The binder covers a stretch of β-strands and adjoining loops on a bacterial cupin-type protein, where aromatic side chains lie among polar groups and glycines. It is a helical minibinder of 90 residues, and it meets this surface mainly through its second, third and fourth helices.

Target sequence: MSNVMAPCKTHVDTTDYEPFNGFEAVLEGDPDAKVAWLRTESGGEGVLYTGMFTAEPSTFRYVFGGDESFHVLDGDLDIAVDGGDTVTLAPGDIASFPKGATSTWALRAPLRKFFVISG

Starting binder sequence: MTLKEAAEELKAYVEKVIKEKAPDNLILHAIASVIKEPMINSPKLARFLHFQIGGHVDVIEEEESASEEVVEEIKKKLDELGKAVEEANQ

Predicted starting complex, target first:
């Protein structure tokens, strides 16, 4: 039996969103966050979670459970890593955060990003 | 056990630990807070959150911020949740 997963495809304009509530805390506003999964399973060992993510202006706590890289398509936000730097992001920016980082996200505009999480 | 039953059993235990032993443990609060309707209603989100909760448990264990007995019981309930998550994604 083959262990090779089939390829899959989506588009940045997907409408396949479902609610997302994976924040450690919401500090201000309502993220009304949504995720449109492309994959939730790795073809190899470990984990792979990838897809599109949206959220509304808000401030929330998030712990990176895996290494996350993402491309901001729309948004205006700060991600402040506890004990580290604050990263300011705008459309076109690509950022990466390591597993175990604890952070505060402050969204000033609606966010739309493509993300890849591995662990 | 269904996804809902397994998730609620884990949440109930964590809330009990918070109330009785560790009211200021932010990681335990985070675990309890994600077990809600979105997780219970979405097999893919549940798979992701099961993964995230596993990471939180690893941190608690490494930092010894909860007793070995608490960690072992959370792991047991997390394993049951994992089985229910995978069944829901079949």
């Amino acid at each position: 039996m083959s262990n090779v997963m089939a390829p899959c495809k989506t588009h940045v304009d997907t409408t396949d969103y479902e609610p997302f509530n994976g924040f450690e805390a919401v500090l201000e506003g309502d993220p009304d966050a949504k995720v449109a999964w492309l994959r939730t399973e790795s073809g190899g060992e470990g984990v792979l979670y990838t897809g599109m993510f949206t959220a509304e202006p808000s401030t929330f706590r998030y712990v990176f459970g895996g290494d996350e890289s993402f491309h901001v398509l729309d948004g205006d936000l700060d991600i402040a890593v506890d004990g580290g730097d604050t990263v300011t992001l705008a459309p076109g920016d690509i950022a990466s955060f390591p597993k175990g980082a604890t952070s505060t996200w402050a969204l000033r505009a609606p966010l739309r990003k493509f993300f890849v999480i591995s662990g | 056990m269904t996804l809902k039953e397994a998730a609620e059993e884990l949440k109930a235990y964590v809330e009990k630990v918070i109330k009785e032993k560790a009211p200021d443990n932010l990681i335990l609060h985070a675990i309890a807070s994600v077990i809600k309707e979105p997780m219970i209603n979405s097999p893919k989100l549940a798979r992701f959150l099961h993964f995230q909760i596993g990471g939180h448990v690893d941190v608690i264990e490494e930092e010894e911020s909860a007793s070995e007995e608490v960690v072992e019981e959370i792991k047991k309930k997390l394993d049951e949740l994992g089985k229910a998550v995978e069944e829901a994604n079949q």

All structures and binding effects described here come from computation rather than experiment. Each candidate is compared with the working design, the best one so far.

## Candidate 1: L45→V and R47→W

In the binder's fourth helix, L45 rests on target F20, while R47 packs and hydrogen-bonds with target T40 and Y49. Replacing both is computed to be strongly unfavorable. No reliable binding mode emerges, so neither replacement can be singled out.

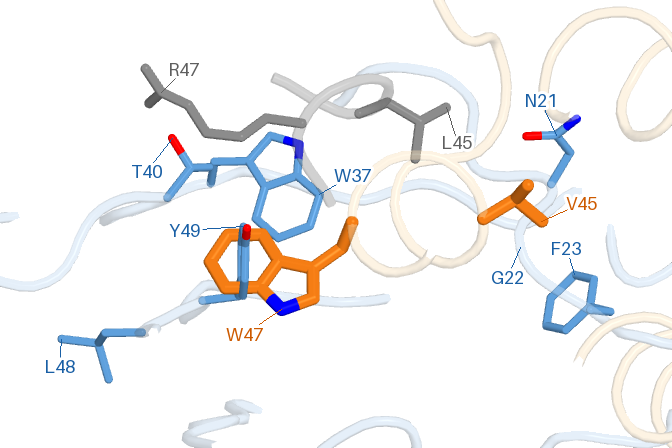
L45→V and R47→W overlaid on the earlier pose near target W37, T40 and Y49, with old side chains gray, new ones orange and target residues blue. The close-ups each come from a single predicted structure, whose polar contacts are dashed; the description keeps to bonds found in a majority of the models.

## Candidate 2: L26→I

Binder L26, in the second helix, has no consistent target contact. Isoleucine here is computed to be unfavorable. It only grazes target T102, and binder A30 gains contact with target V63, neither of which explains the setback.

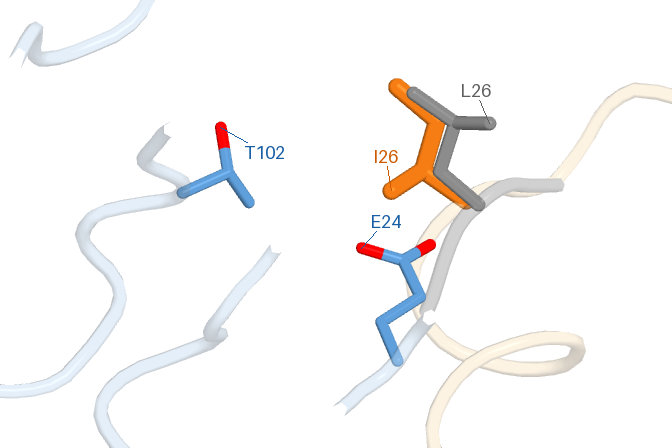
L26→I near target E24 and T102, with the old binder overlaid on the new pose.

## Candidate 3: L45→K and F48→H

Both old residues touch target F20, and binder F48 also reaches target W37, Y49 and I117. The pair is computed to be strongly unfavorable, leaving the binder's placement uncertain. A charge and a polar ring may suit this largely hydrophobic patch poorly.

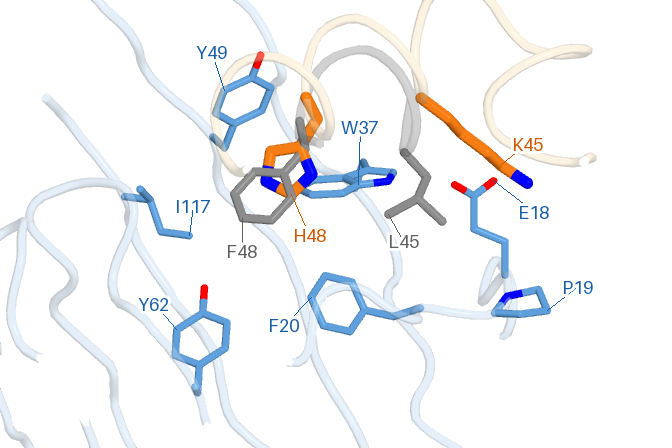
L45→K and F48→H near target F20, W37, Y49 and I117.

## Candidate 4: V34→S and L45→N

Binder V34, in the second helix, sits on target G22 and bonds through its backbone to target N21; L45 leans on target F20. These replacements are computed to be strongly favorable, and both enter the working design. S34 keeps the G22 contact, while N45 hydrogen-bonds to target W37 and the P19 backbone. The short amide probably satisfies polar groups that leucine cannot, though serine may share the credit.

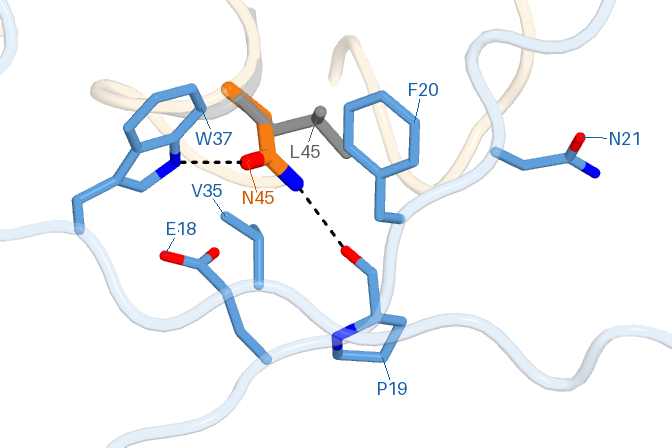
L45→N among target P19, F20 and W37.

## Candidate 5: P38→W and K44→F

P38, in the binder's third helix, nestles against target P19, F20 and N21, and K44 lies along target W37 and T40. The two aromatics are computed to be very unfavorable, with no dependable pose. Tryptophan may be too large for the proline's place, but it is not tested alone.

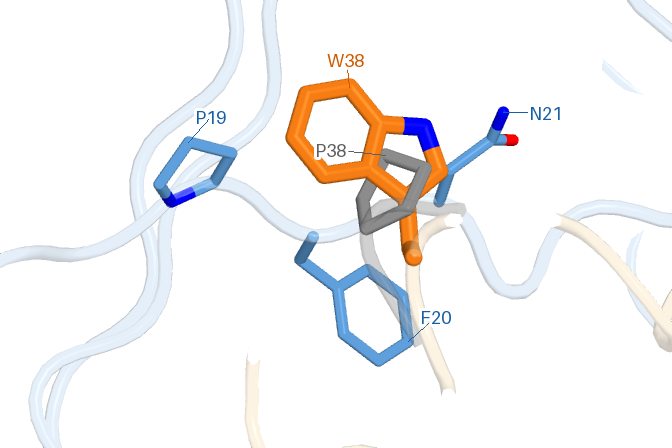
P38→W beside target P19, F20 and N21.

## Candidate 6: M39→F and K44→G

Binder M39 covers target F20 through G22, and K44 contacts target W37 and T40. This candidate is computed to be strongly unfavorable and cannot be placed with confidence. Glycine could weaken the helix and phenylalanine could crowd the target loop.

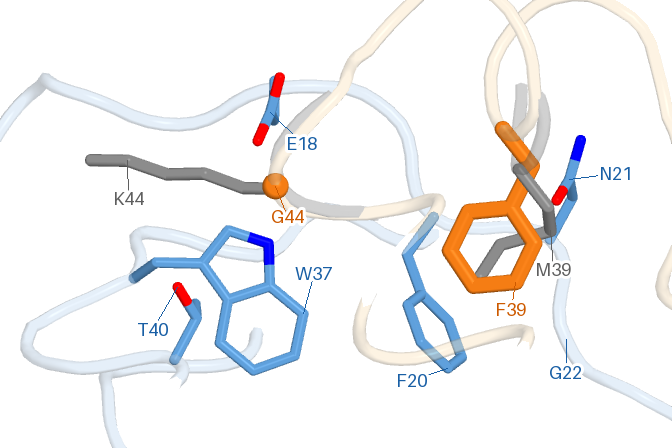
M39→F and K44→G near target F20, N21, G22, W37 and T40.

## Candidate 7: A30→S and F51→S

Binder A30 touches target E24 and V63, while F51 spreads over target V47, Y49, G65, G66, I117 and G119. Two serines are computed to be unfavorable. S30 keeps both neighbors but S51 retains only Y49, making the lost aromatic coverage the likelier cause.

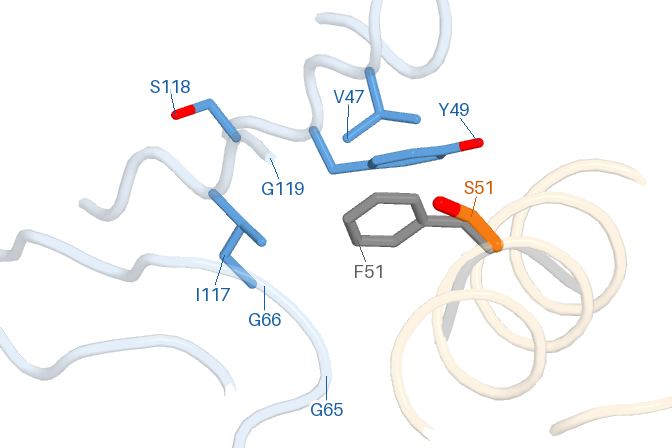
F51→S facing target V47, Y49, G65, G66 and I117.

## Candidate 8: R47→Y and F48→L

Besides engaging target T40 and Y49, binder R47 now forms a salt bridge with target E41. F48 sits among target F20, W37, Y49 and I117. Together the replacements are computed to be strongly unfavorable. L48 keeps all four partners, whereas Y47 merely rests on T40. The missing polar bonds may matter, as may leucine's smaller surface.

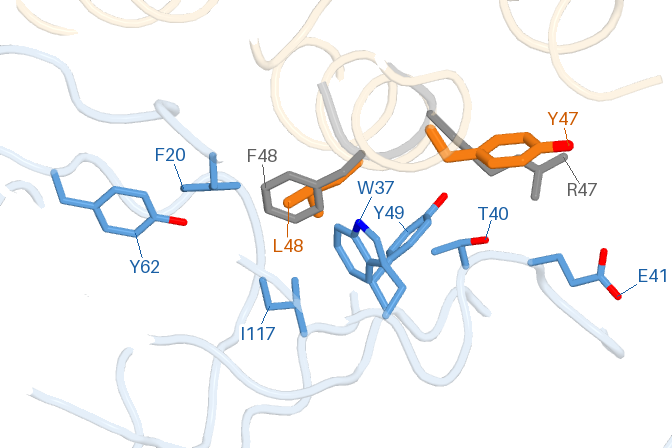
R47→Y and F48→L near target F20, W37, T40, E41 and Y49.

## Candidate 9: K36→N

From a binder loop, K36 hydrogen-bonds to target N21 and the F23 backbone. Asparagine is computed to be favorable and joins the working design. N36 packs against N21 and bonds to its backbone, while binder S33 takes over bonding to F23. The shorter side chain seems to suit this close approach to the target's main chain.

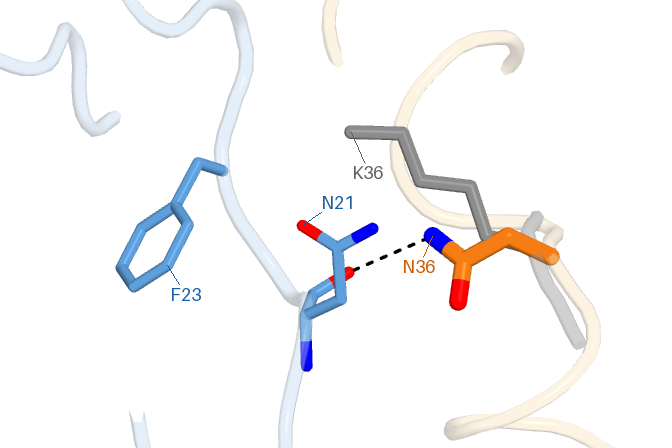
K36→N beside target N21 and F23.

## Candidate 10: S33→F

Binder S33 hydrogen-bonds to the backbone of target F23 and E24. Phenylalanine is computed to be strongly unfavorable, and no convincing pose remains. It removes the hydroxyl and probably adds more bulk than the gap can hold.

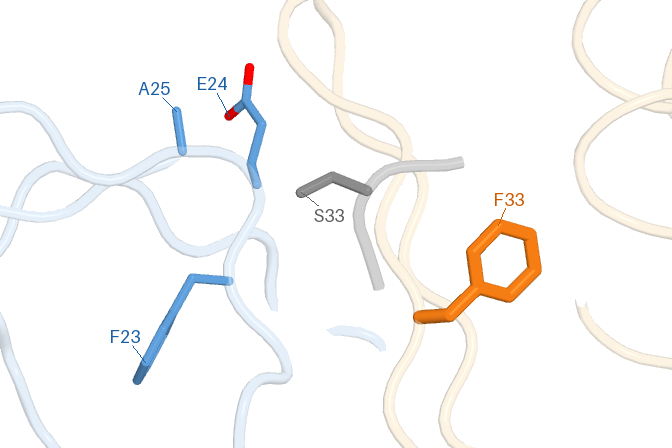
S33→F overlaid on the earlier pose near target F23, E24 and A25.

## Candidate 11: S34→E and M39→H

Binder S34 touches target G22, and M39 lies on target F20 and N21. The computed effect is essentially neutral, so the working design stands. Both new residues preserve those contacts, and H39 adds a bond to the N21 backbone without evident benefit.

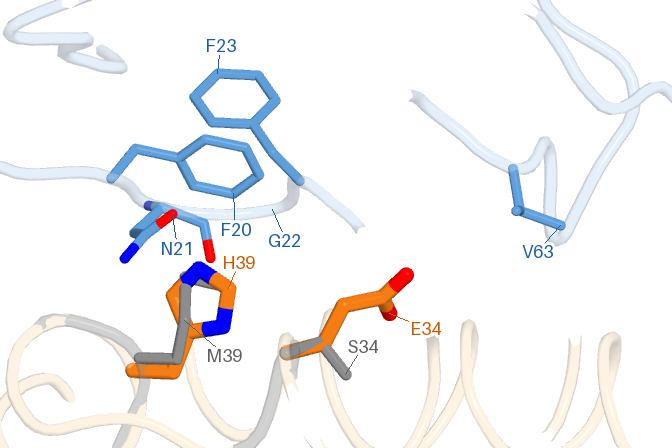
S34→E and M39→H along target F20, N21 and G22.

## Candidate 12: N36→D and Q52→N

Binder N36 bonds to the target N21 backbone, and Q52 to target Y62 and the backbone of G65 and G66. The combination is computed to be strongly unfavorable. D36 still bonds to N21, but no longer to its backbone, and N52 keeps only the G65 bond. Lost reach at 52 and the new charge at 36 are both plausible causes.

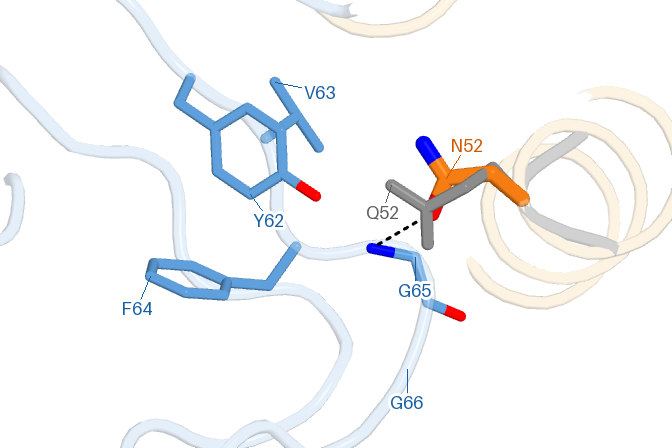
Q52→N near target Y62, G65 and G66.

## Candidate 13: A30→M

Binder A30 sits against target E24 and V63. Methionine here is computed to be unfavorable. It touches only E24, and binder S33 and S34 lose contacts along target G22 to E24, suggesting that the longer side chain nudges the helix away.

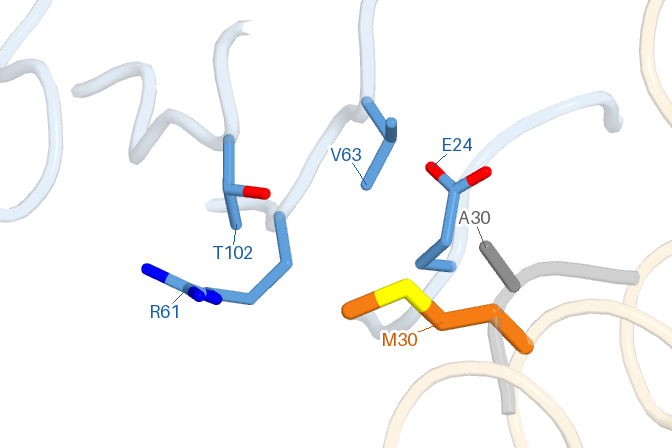
A30→M near target E24 and V63.

## Candidate 14: H29→W and R47→H

Binder H29 just brushes target E24, while R47 engages target T40, E41 and Y49. The pair is computed to make little difference and is not kept. W29 stays peripheral. H47 gives up the salt bridge but hydrogen-bonds to Y49 and the T40 backbone, which may be enough here.

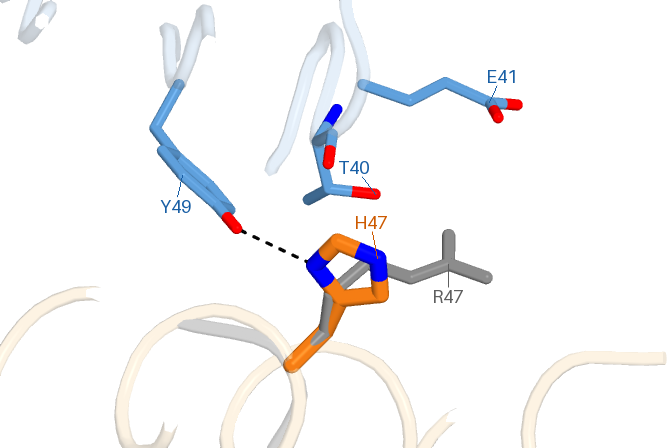
R47→H beside target T40, E41 and Y49.

## Candidate 15: L26→I and I27→Y

Binder L26 skims target E24, R61, D82 and T102, and its neighbor I27 scarcely reaches target V63. This pair is computed to be favorable, and both are carried forward. I26 settles on T102, while Y27 lies across target V63, G100 and T102 and bonds to the G100 backbone. Since L26→I alone hurt an earlier design, tyrosine probably supplies the gain by extending the interface.

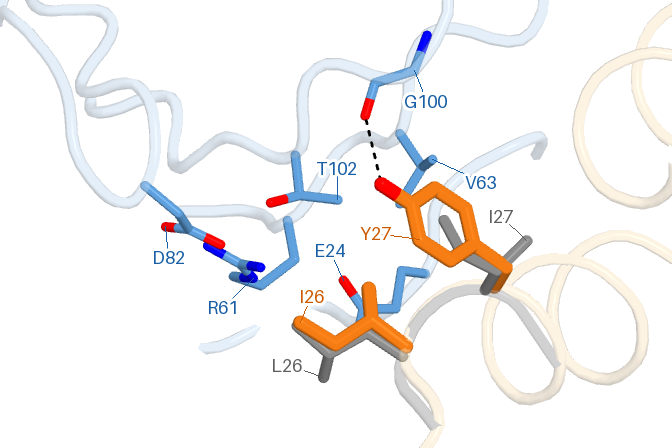
L26→I and I27→Y near target V63, G100 and T102.

## Candidate 16: K44→Y and H56→W

Binder K44 lies on target W37 and T40, and H56 on target V63. The replacements are computed to be about neutral and are set aside. Y44 keeps both contacts, while W56 adds target G65 and a bond to the V63 backbone. Position 44 can apparently hold a ring, which casts more suspicion on P38→W in candidate 5.

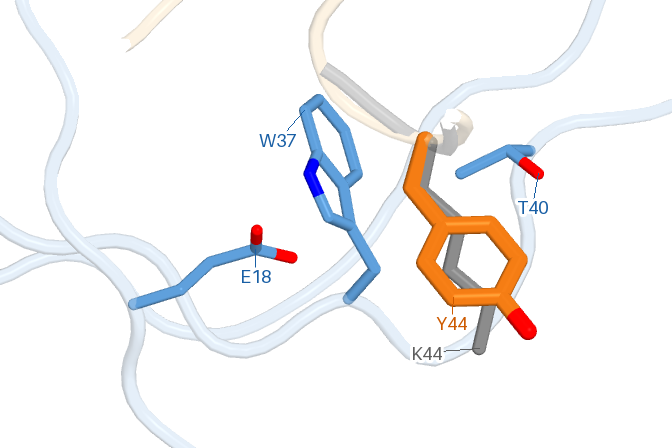
K44→Y beside target W37 and T40.

## Candidate 17: R47→K

Binder R47 packs and hydrogen-bonds with target T40 and Y49. With lysine, computed binding is essentially unchanged, and arginine stays. K47 keeps both partners and forms a salt bridge with target E41, so the two appear interchangeable.

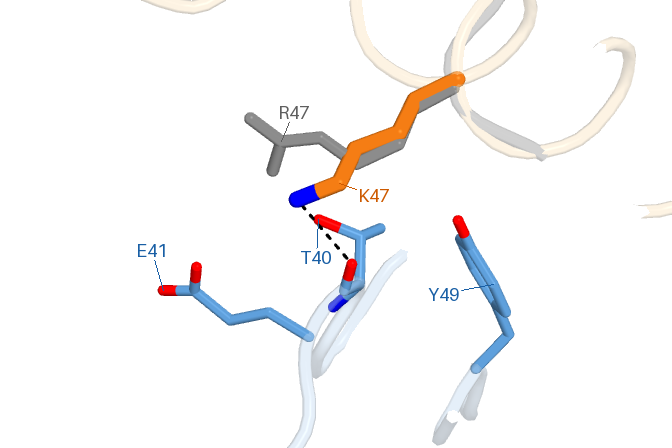
R47→K near target T40, E41 and Y49.

## The final design

The best design overall is candidate 15, carrying L26→I, I27→Y, V34→S, K36→N and L45→N. Its modelled interface is confident, and it is predicted to bind far better than the start.

Final binder sequence: MTLKEAAEELKAYVEKVIKEKAPDNIYLHAIASSINEPMINSPKNARFLHFQIGGHVDVIEEEESASEEVVEEIKKKLDELGKAVEEANQ

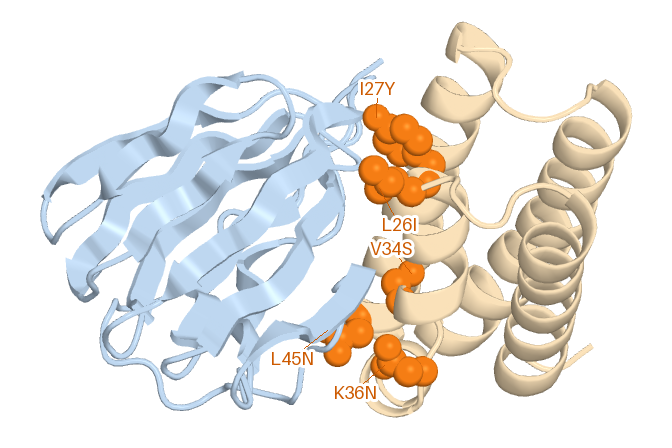
The final complex, with the target pale blue, the binder pale orange and side chains that differ from the start as orange spheres.

## What this target wants

The predictions favor broad aromatic contacts flanked by well-placed hydrogen bonds. Binder F48 and F51 cover the hydrophobic surface around target Y49 and I117, and Y27 extends the footprint to target G100 and T102. Short polar side chains suit the stretch from target P19 to E24, notably binder S33, N36 and N45. Q52 reaches target Y62 and the G65 backbone, while arginine, lysine or histidine at binder position 47 can engage target T40 and Y49.

Binder positions 29, 34, 44 and 56 look more permissive, and 39 accepts histidine. The clearest thing to avoid is bulk at 30 or 33. Less certainly, because they come only in pairs, the predictions disfavor large aromatics at 38 or 47, an acid at 36, and smaller side chains at 48, 51 or 52.